Target, signal peptidase I from Paludifilum halophilum: MFTLAYVLLFYFYDGYFLVGNSMEPTLHEEDFVLVQTETEAFERRDVVLFQPEDSEWIFSKRIIGLPGEIVEGRNHRVYINEKPLAEPYTQPSINDFGPVKVPKDHVFVLGDNRLESADSREFGPIPIRSIIGRADVIVYPLNHLKWL

Starting binder, a 66-residue minibinder: EEERYRKLLKLLVKAFLNGNGDLFFRSGNPDKVLEIVERYRERAEKNPEDIEKIAKELMKELEKIQ

The two are predicted to dock like this:
Amino acid sequence: MFTLAYVLLFYFYDGYFLVGNSMEPTLHEEDFVLVQTETEAFERRDVVLFQPEDSEWIFSKRIIGLPGEIVEGRNHRVYINEKPLAEPYTQPSINDFGPVKVPKDHVFVLGDNRLESADSREFGPIPIRSIIGRADVIVYPLNHLKWL
Amino acid sequence: EEERYRKLLKLLVKAFLNGNGDLFFRSGNPDKVLEIVERYRERAEKNPEDIEKIAKELMKELEKIQ
């Protein structure tokens, strides 16, 4: 029973350790996170890891805008196609930006630490093909144990 | 195309070294990774013109402990 569960976890998940602060308070430096690498369908609000074309560097952000959407920051809120987005994972404290039209095969990403994150506000939407997985759960330290 | 990806990587690496980004590692030795990262962040702060060189050296250093 435990052996089978362990094998399935190992087969579908990779573990990663985080350095940095751009996803606070959701993720903290030194968190160990399980990342599901077998998903092909990404949804709004997924925390994803991405790797710019064949680079050795793995970054993370949250998906905010999906292909074809218009993303805008105004009045301390994020708007998707002119409708305010509910964002329970962060405080409503964002600068004005955009509007930005998200191309096909791209997503618009933001760090949860809105004032200390370089994200799509500065570098634009990222290609979906650069996404290597979805961060699903923090498993260490135990006082940060949380499903994402 | 390829130039756009180079620009994206450069922005992300600069953000990480300036404390406005994050990186994920498969290493099982986080204390050593943090020690190395802090040393390279200090170099990047003092020598911003060398950030691409500093990033390349950081990656080499991190590969040694993985």
């Amino acid at each position: 029973m435990f052996t089978l569960a362990y094998v399935l976890l190992f087969y579908f998940y990779d573990g990663y350790f985080l350095v940095g602060n751009s996803m606070e308070p959701t993720l903290h430096e030194e968190d160990f996170v399980l990342v599901q690498t077998e998903t092909e369908a990404f949804e709004r609000r997924d925390v994803v890891l991405f790797q710019p074309e064949d680079s050795e560097w793995i970054f993370s952000k949250r998906i905010i805008g999906l292909p074809g959407e218009i993303v805008e920051g105004r009045n301390h809120r994020v708007y998707i196609n002119e409708k305010p987005l509910a964002e329970p994972y962060t405080q409503p404290s964002i600068n004005d930006f955009g509007p930005v039209k998200v191309p096909k095969d791209h997503v618009f990403v933001l760090g949860d630490n809105r004032l200390e994150s370089a994200d799509s506000r500065e570098f634009g939407p990222i290609p979906i093909r650069s996404i290597i997985g979805r961060a699903d759960v923090i498993v260490y330290p135990l006082n940060h144990l949380k499903w994402l | 195309e390829e130039e756009r990806y180079r620009k994206l990587l450069k922005l992300l690496v600069k953000a990480f070294l300036n404390g406005n980004g994050d990186l994920f590692f498969r290493s099982g030795n986080p204390d050593k990774v943090l020690e190395i990262v802090e040393r390279y962040r200090e170099r990047a702060e003092k020598n911003p013109e060398d950030i691409e060189k500093i990033a390349k050296e950081l990656m080499k250093e991190l590969e040694k402990i993985q």

The site centred on target strands carrying Tyr16 to Val19 and Phe59 to Lys61, with nearby loops and the helical Phe123. Binder residues 22 to 25 formed a strand that made backbone hydrogen bonds to the target's Phe17, Val19 and Ile58. The binder's first helix lay against target Trp57, Phe59 and Phe123, its second against Phe17 and Val19, and its third against Trp57.

All structures and outcomes here were predicted from modelled complexes, not measured. Each mutant was made from and compared with the current lead, initially the starting binder.

## Mutant 1

With asparagine in place of Asp22 and tyrosine in place of Leu23, the modelled interaction got weaker. Asp22 had hydrogen-bonded to the target's Ser22 and Ser60, while Leu23 lay against its Trp57 and Phe59. A tyrosine ring may have crowded those aromatics, but the mutant could not be placed reliably and neither edit could be singled out.

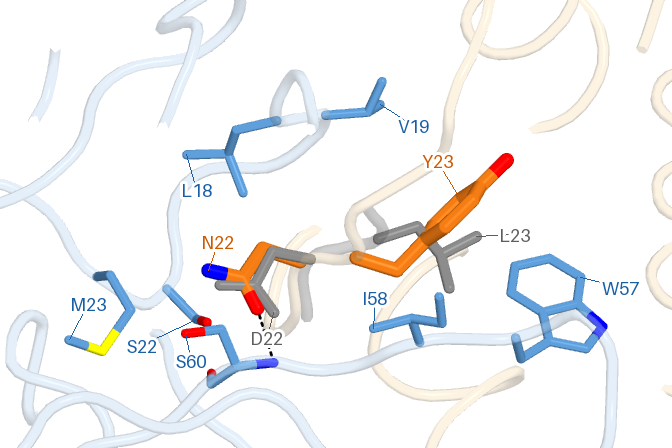
Asparagine in place of Asp22 and tyrosine in place of Leu23 near target Ser22, Trp57 and Ser60, with old side chains gray, new ones orange and target residues blue. Only one of the repeated predictions is pictured each time, with dashes for its possible hydrogen bonds; the text counts only contacts that most of the models share.

## Mutant 2

Lysine in place of Phe24 and tyrosine in place of Phe25 were predicted to impair binding. Phe24 had sat among the target's Tyr16, Leu18, Leu49 and Ile58, and Phe25 against its Phe17 and Val19. No dependable complex emerged. Burying a charged lysine in such nonpolar surroundings was a plausible cost.

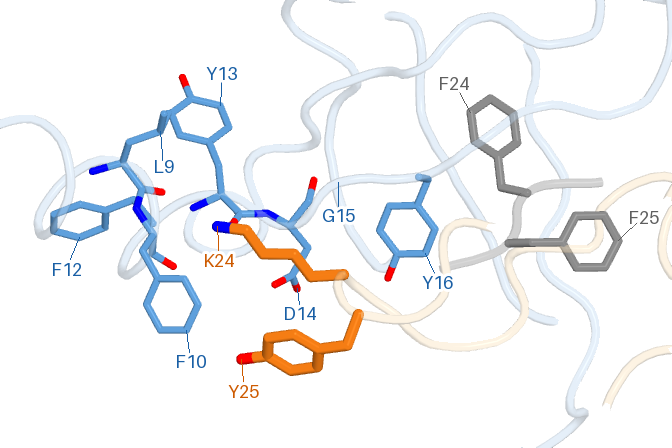
Lysine in place of Phe24 and tyrosine in place of Phe25, overlaid on the earlier pose, with target Phe12, Tyr13, Asp14 and Tyr16.

## Mutant 3

This mutant had valine in place of Leu9, methionine in place of Leu23, serine in place of Phe25 and methionine in place of Arg26. Its modelled interaction was weaker, and its position uncertain. Serine could hardly replace the ring that had covered target Phe17 and Val19, and methionine could not reproduce Arg26's salt bridge to target Asp14. The individual effects were inseparable.

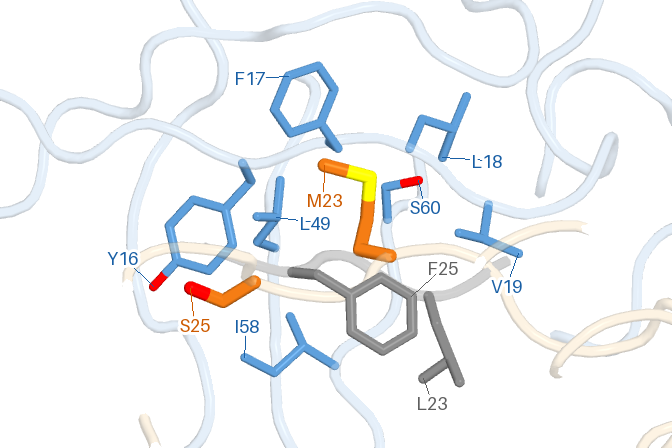
Methionine in place of Leu23 and serine in place of Phe25, near target Phe17, Val19 and Ile58.

## Mutant 4

Tryptophan in place of Asp22, together with histidine in place of Glu63, weakened the modelled interaction. Histidine removed a negative charge that had been near the target's Glu56, yet no credible pose remained. Tryptophan was probably too bulky for the small polar site beside target Ser22 and Ser60.

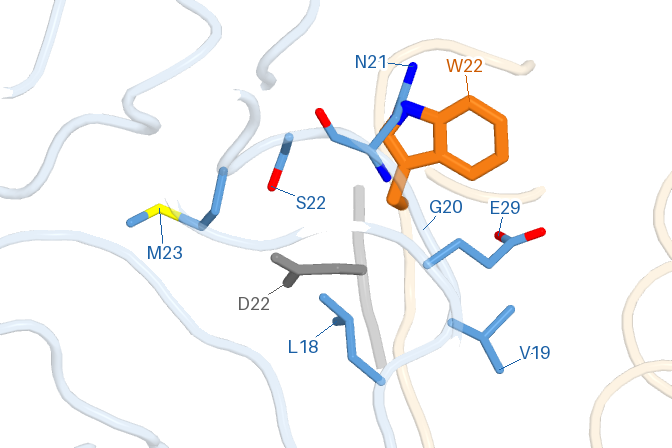
Tryptophan in place of Asp22, superimposed on the earlier pose near target Leu18, Gly20 and Ser22.

## Mutant 5

Tyrosine in place of Arg41 and tyrosine in place of Met59 were predicted to impair binding. Arg41 had only grazed the target's Val19, Gly20 and Glu29, and Met59 had rested on its Trp57. These modest contacts did not explain why the mutant lacked a settled pose.

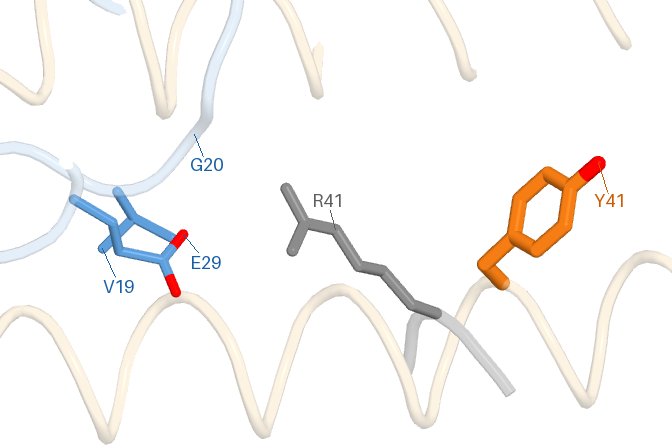
Tyrosine in place of Arg41, overlaid on the earlier pose beside target Val19, Gly20 and Glu29.

## Mutant 6

The edits were tyrosine in place of Leu9, isoleucine in place of Phe24, arginine in place of Val33 and asparagine in place of Leu34. The modelled interaction got weaker, with no trustworthy placement. Binder Val33 and Leu34 had covered target Phe17 and Val19, so polar replacements may have suited that patch poorly. Isoleucine's branching close to the backbone could also have mattered in the pocket around position 24.

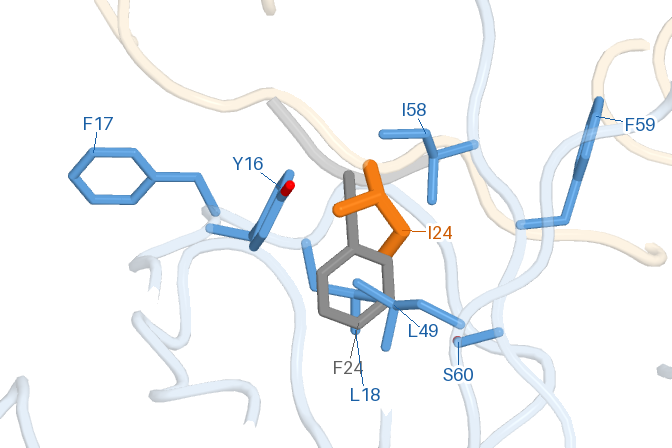
Isoleucine in place of Phe24 among target Tyr16, Leu18, Leu49 and Ile58.

## Mutant 7

With leucine in place of Tyr5 and asparagine in place of Asp22, predicted binding was about unchanged. Leu5 still touched target Glu53 and Pro127 but lost the hydrogen bond to Arg129. Asn22 kept hydrogen bonds to target Ser22 and the Ser60 backbone, suggesting that this site did not require a charge. Elsewhere, binder Leu8 reached target Ile126, and binder Gly19 lost its bond to target Asn21. The current lead was kept.

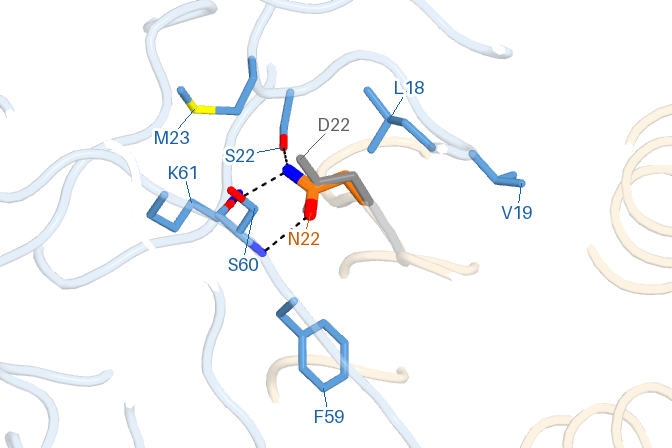
Asparagine in place of Asp22 near target Leu18, Ser22, Ser60 and Lys61.

## Mutant 8

Isoleucine in place of Leu8 and arginine in place of Pro30 left the modelled interaction much as it was. Ile8 still met target Phe123, and Arg30 stayed against target Phe17 while adding a salt bridge to Glu30. Binder Leu11 gained contact with target Glu122, whereas binder Leu34 lost target Glu29. Neither edit was carried forward.

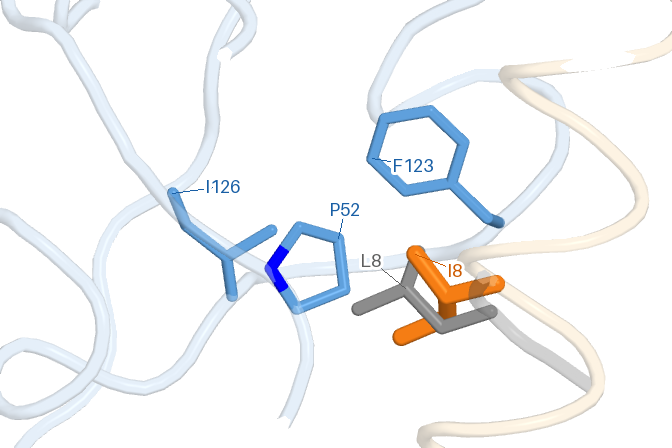
Isoleucine in place of Leu8 beside target Pro52, Phe123 and Ile126.

## Mutant 9

With leucine in place of Phe24 and aspartate in place of Asn29, the modelled interaction got stronger. Leu24 kept the backbone bond to target Ile58 and the packing against Tyr16, Leu18 and Leu49. It gave up the target's Leu27 and Val33 and gained Phe59. Leucine may have fitted the pocket more comfortably, though an indirect effect of Asp29, which like Asn29 made no lasting target contact, could not be excluded. This became the current lead.

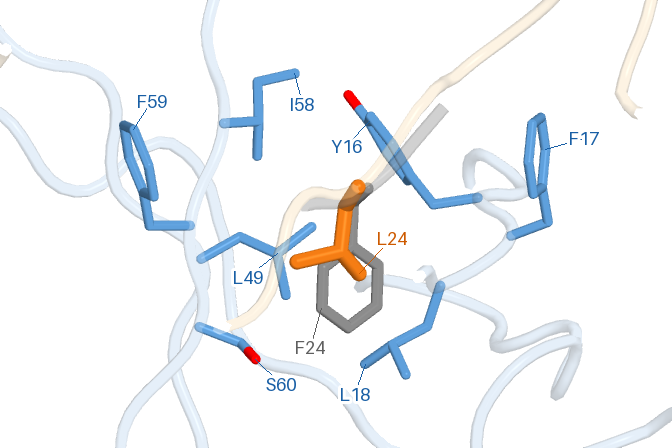
Leucine in place of Phe24 among target Tyr16, Leu18, Leu49, Ile58 and Phe59.

## Mutant 10

Methionine in place of Leu9 and tyrosine in place of Arg41 were predicted to impair binding severely, leaving no reliable pose. Leu9 had touched target Pro52, Ser55, Trp57 and Phe59. Tyr41 had also appeared in mutant 5, hinting that arginine near the target's acidic Glu29 mattered more than its light contact implied, although that edit was never tested alone.

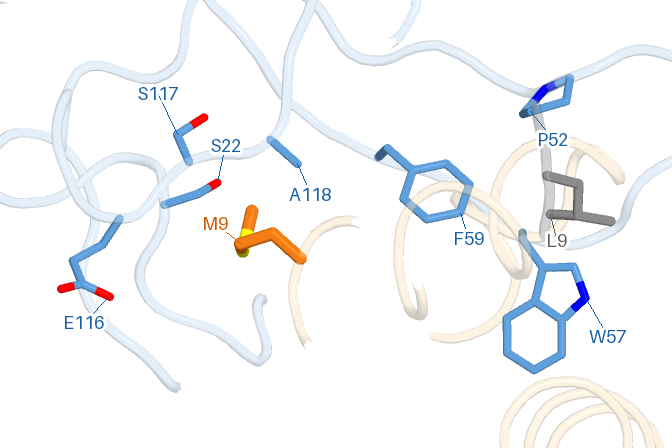
Methionine in place of Leu9, set on the earlier pose with target Pro52, Trp57 and Phe59.

## Mutant 11

Tyrosine in place of Leu11 and methionine in place of Leu23 made the modelled interaction much stronger. Leu11 had touched only target Phe123, whereas the larger Tyr11 also reached Ala118 and Glu122. Met23 preserved the backbone bond to target Val19 and the packing against Trp57 and Phe59.

Binder Leu8 and Leu9 also gained backbone hydrogen bonds with target Glu53, and binder Leu12 met target Pro52. The first helix thus appeared better seated, but the credit could not be divided between the edits. Both entered the current lead.

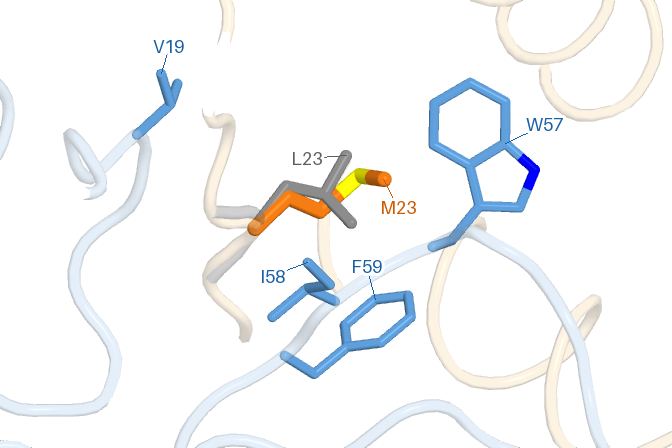
Methionine in place of Leu23 beside target Val19, Trp57 and Phe59.

## Mutant 12

With leucine in place of Asn20 and asparagine in place of Asp22, the modelled interaction became far weaker, and no convincing complex formed. Asn20 had lain against target Glu116 and Ser117, with a backbone bond to Ala118. Since Asn22 had been tolerated in mutant 7, Leu20 was the likelier cause, perhaps because it disfavored the loop shape behind that bond.

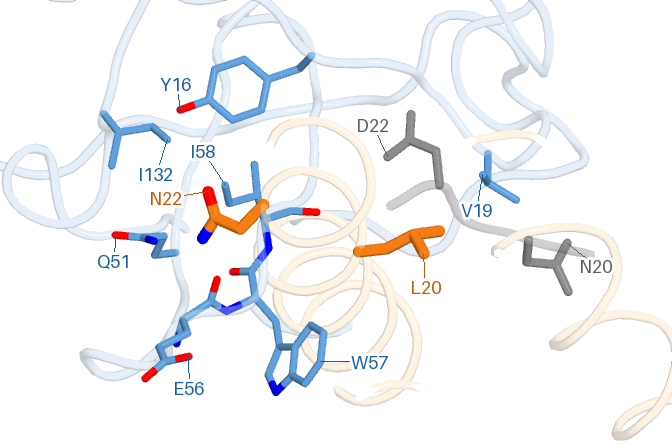
Leucine in place of Asn20 and asparagine in place of Asp22, overlaid on the earlier pose, with target Val19, Glu56, Trp57 and Ile58.

## Mutant 13

This mutant carried glutamate in place of Tyr11, glutamate in place of Asp22, glutamine in place of Arg26 and serine in place of Val33. Predicted binding fell sharply, and the pose was unresolved. Glu11 would have put an acid where a ring had met target Glu122 and Phe123, and Glu22 may have been too long for the site by target Ser22 and Ser60. The other edits removed the charge paired with target Asp14 and a nonpolar partner for target Phe17. Any of these could have contributed.

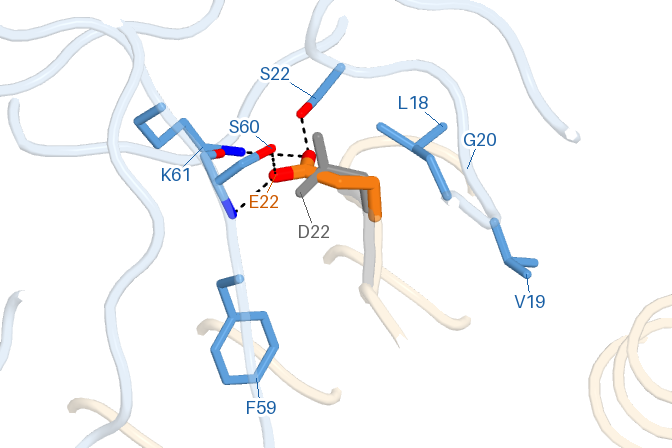
Glutamate in place of Asp22 near target Ser22, Ser60 and Lys61.

## Mutant 14

Leucine in place of Asn20, with lysine in place of Pro30, was predicted to impair binding greatly. The mutant found no well-defined position. Pro30 had rested on target Phe17, but the similarly basic Arg30 had been accommodated in mutant 8. Suspicion again fell on losing Asn20 beside target Glu116 to Ala118.

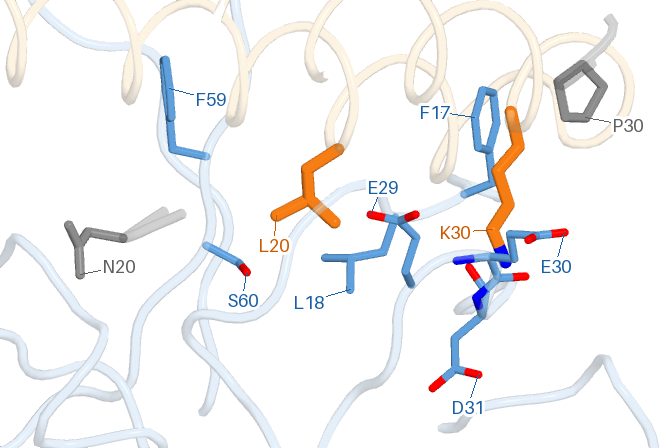
Leucine in place of Asn20 and lysine in place of Pro30, superimposed on the earlier pose, with target Phe17, Glu29 and Glu30.

## Mutant 15

With glutamine in place of Arg6 and arginine in place of Leu34, the modelled interaction got weaker. Gln6 lost a faint contact with target Glu53. Arg34 no longer covered target Val19 and only brushed Glu29 and Glu30, suggesting that nonpolar packing was worth more here than an opposite charge. The first helix also lost its backbone bonds with target Glu53, and binder Leu12 left target Pro52.

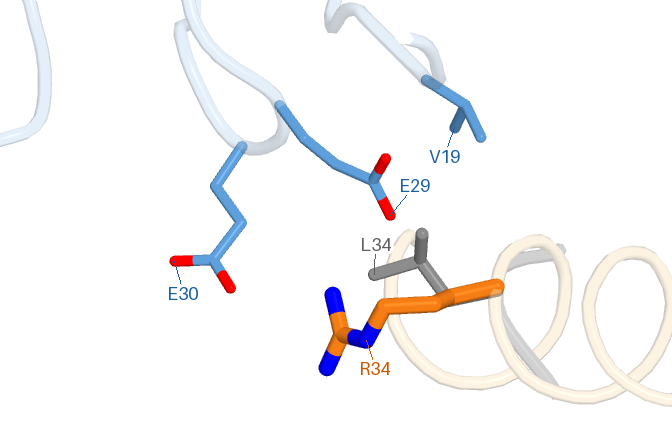
Arginine in place of Leu34 beside target Val19, Glu29 and Glu30.

## Mutant 16

The edits were glutamate in place of Leu9, asparagine in place of Asp22, proline in place of Ser27 and lysine in place of Pro30. Together they were predicted to improve binding, and all were kept.

Glu9 hydrogen-bonded to target Ser55 and stayed against Trp57, but left Pro52 and Phe59, the latter now touched by binder Val13. Asn22 retained bonds to target Ser22 and the Ser60 backbone. Pro27 packed against target Phe32, where Ser27 had only skimmed Phe17, and Lys30 covered target Phe17 while forming a salt bridge with Glu30. These gains seemingly outweighed the loss of the first helix's backbone bonds with target Glu53 and of some second-helix packing on target Val19 and Glu29. No single edit could be credited.

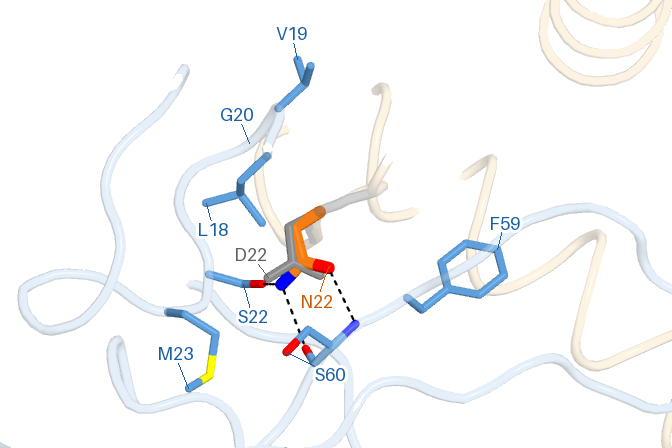
Asparagine in place of Asp22 near target Leu18, Gly20, Ser22 and Ser60.

## The final design

Mutant 16 was the best design overall: EEERYRKLEKYLVKAFLNGNGNMLFRPGDKDKVLEIVERYRERAEKNPEDIEKIAKELMKELEKIQ

It carried Glu9, Tyr11, Asn22, Met23, Leu24, Pro27, Asp29 and Lys30. Its interface was modelled with confidence, and its predicted binding was far stronger than that of the starting binder.

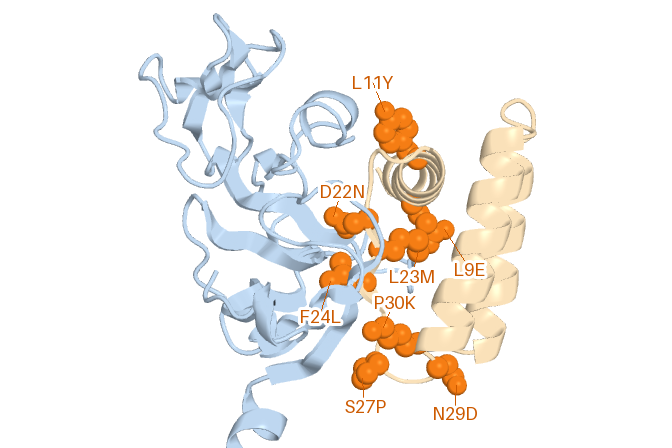
The whole final complex, with the target pale blue, the binder pale orange and side chains that differ from the start as orange spheres.

## What this target wants

The predictions favored a binder strand hydrogen-bonded through its backbone to target Phe17, Val19 and Ile58. Along it, they favored aspartate or asparagine at 22 for target Ser22 and Ser60, methionine or leucine at 23 against Trp57 and Phe59, leucine at 24 in the pocket by Leu18 and Leu49, and phenylalanine at 25 over Phe17 and Val19. They also favored keeping binder Asn20 beside target Glu116 to Ala118.

Around the strand, the preferred designs placed Tyr11 and Leu12 against target Phe123, and Val33 and Leu34 over target Phe17 and Val19. At the edges, the best design paired Glu9 with target Ser55, Pro27 with target Phe32, Lys30 with target Glu30 and Arg41 with target Glu29.

The predictions argued against leucine at binder position 20, larger side chains at 22, lysine or isoleucine at 24, polar replacements at 25, 33 or 34, and tyrosine at 23 or 41. Every edit was tested alongside others, so these preferences remained inferences.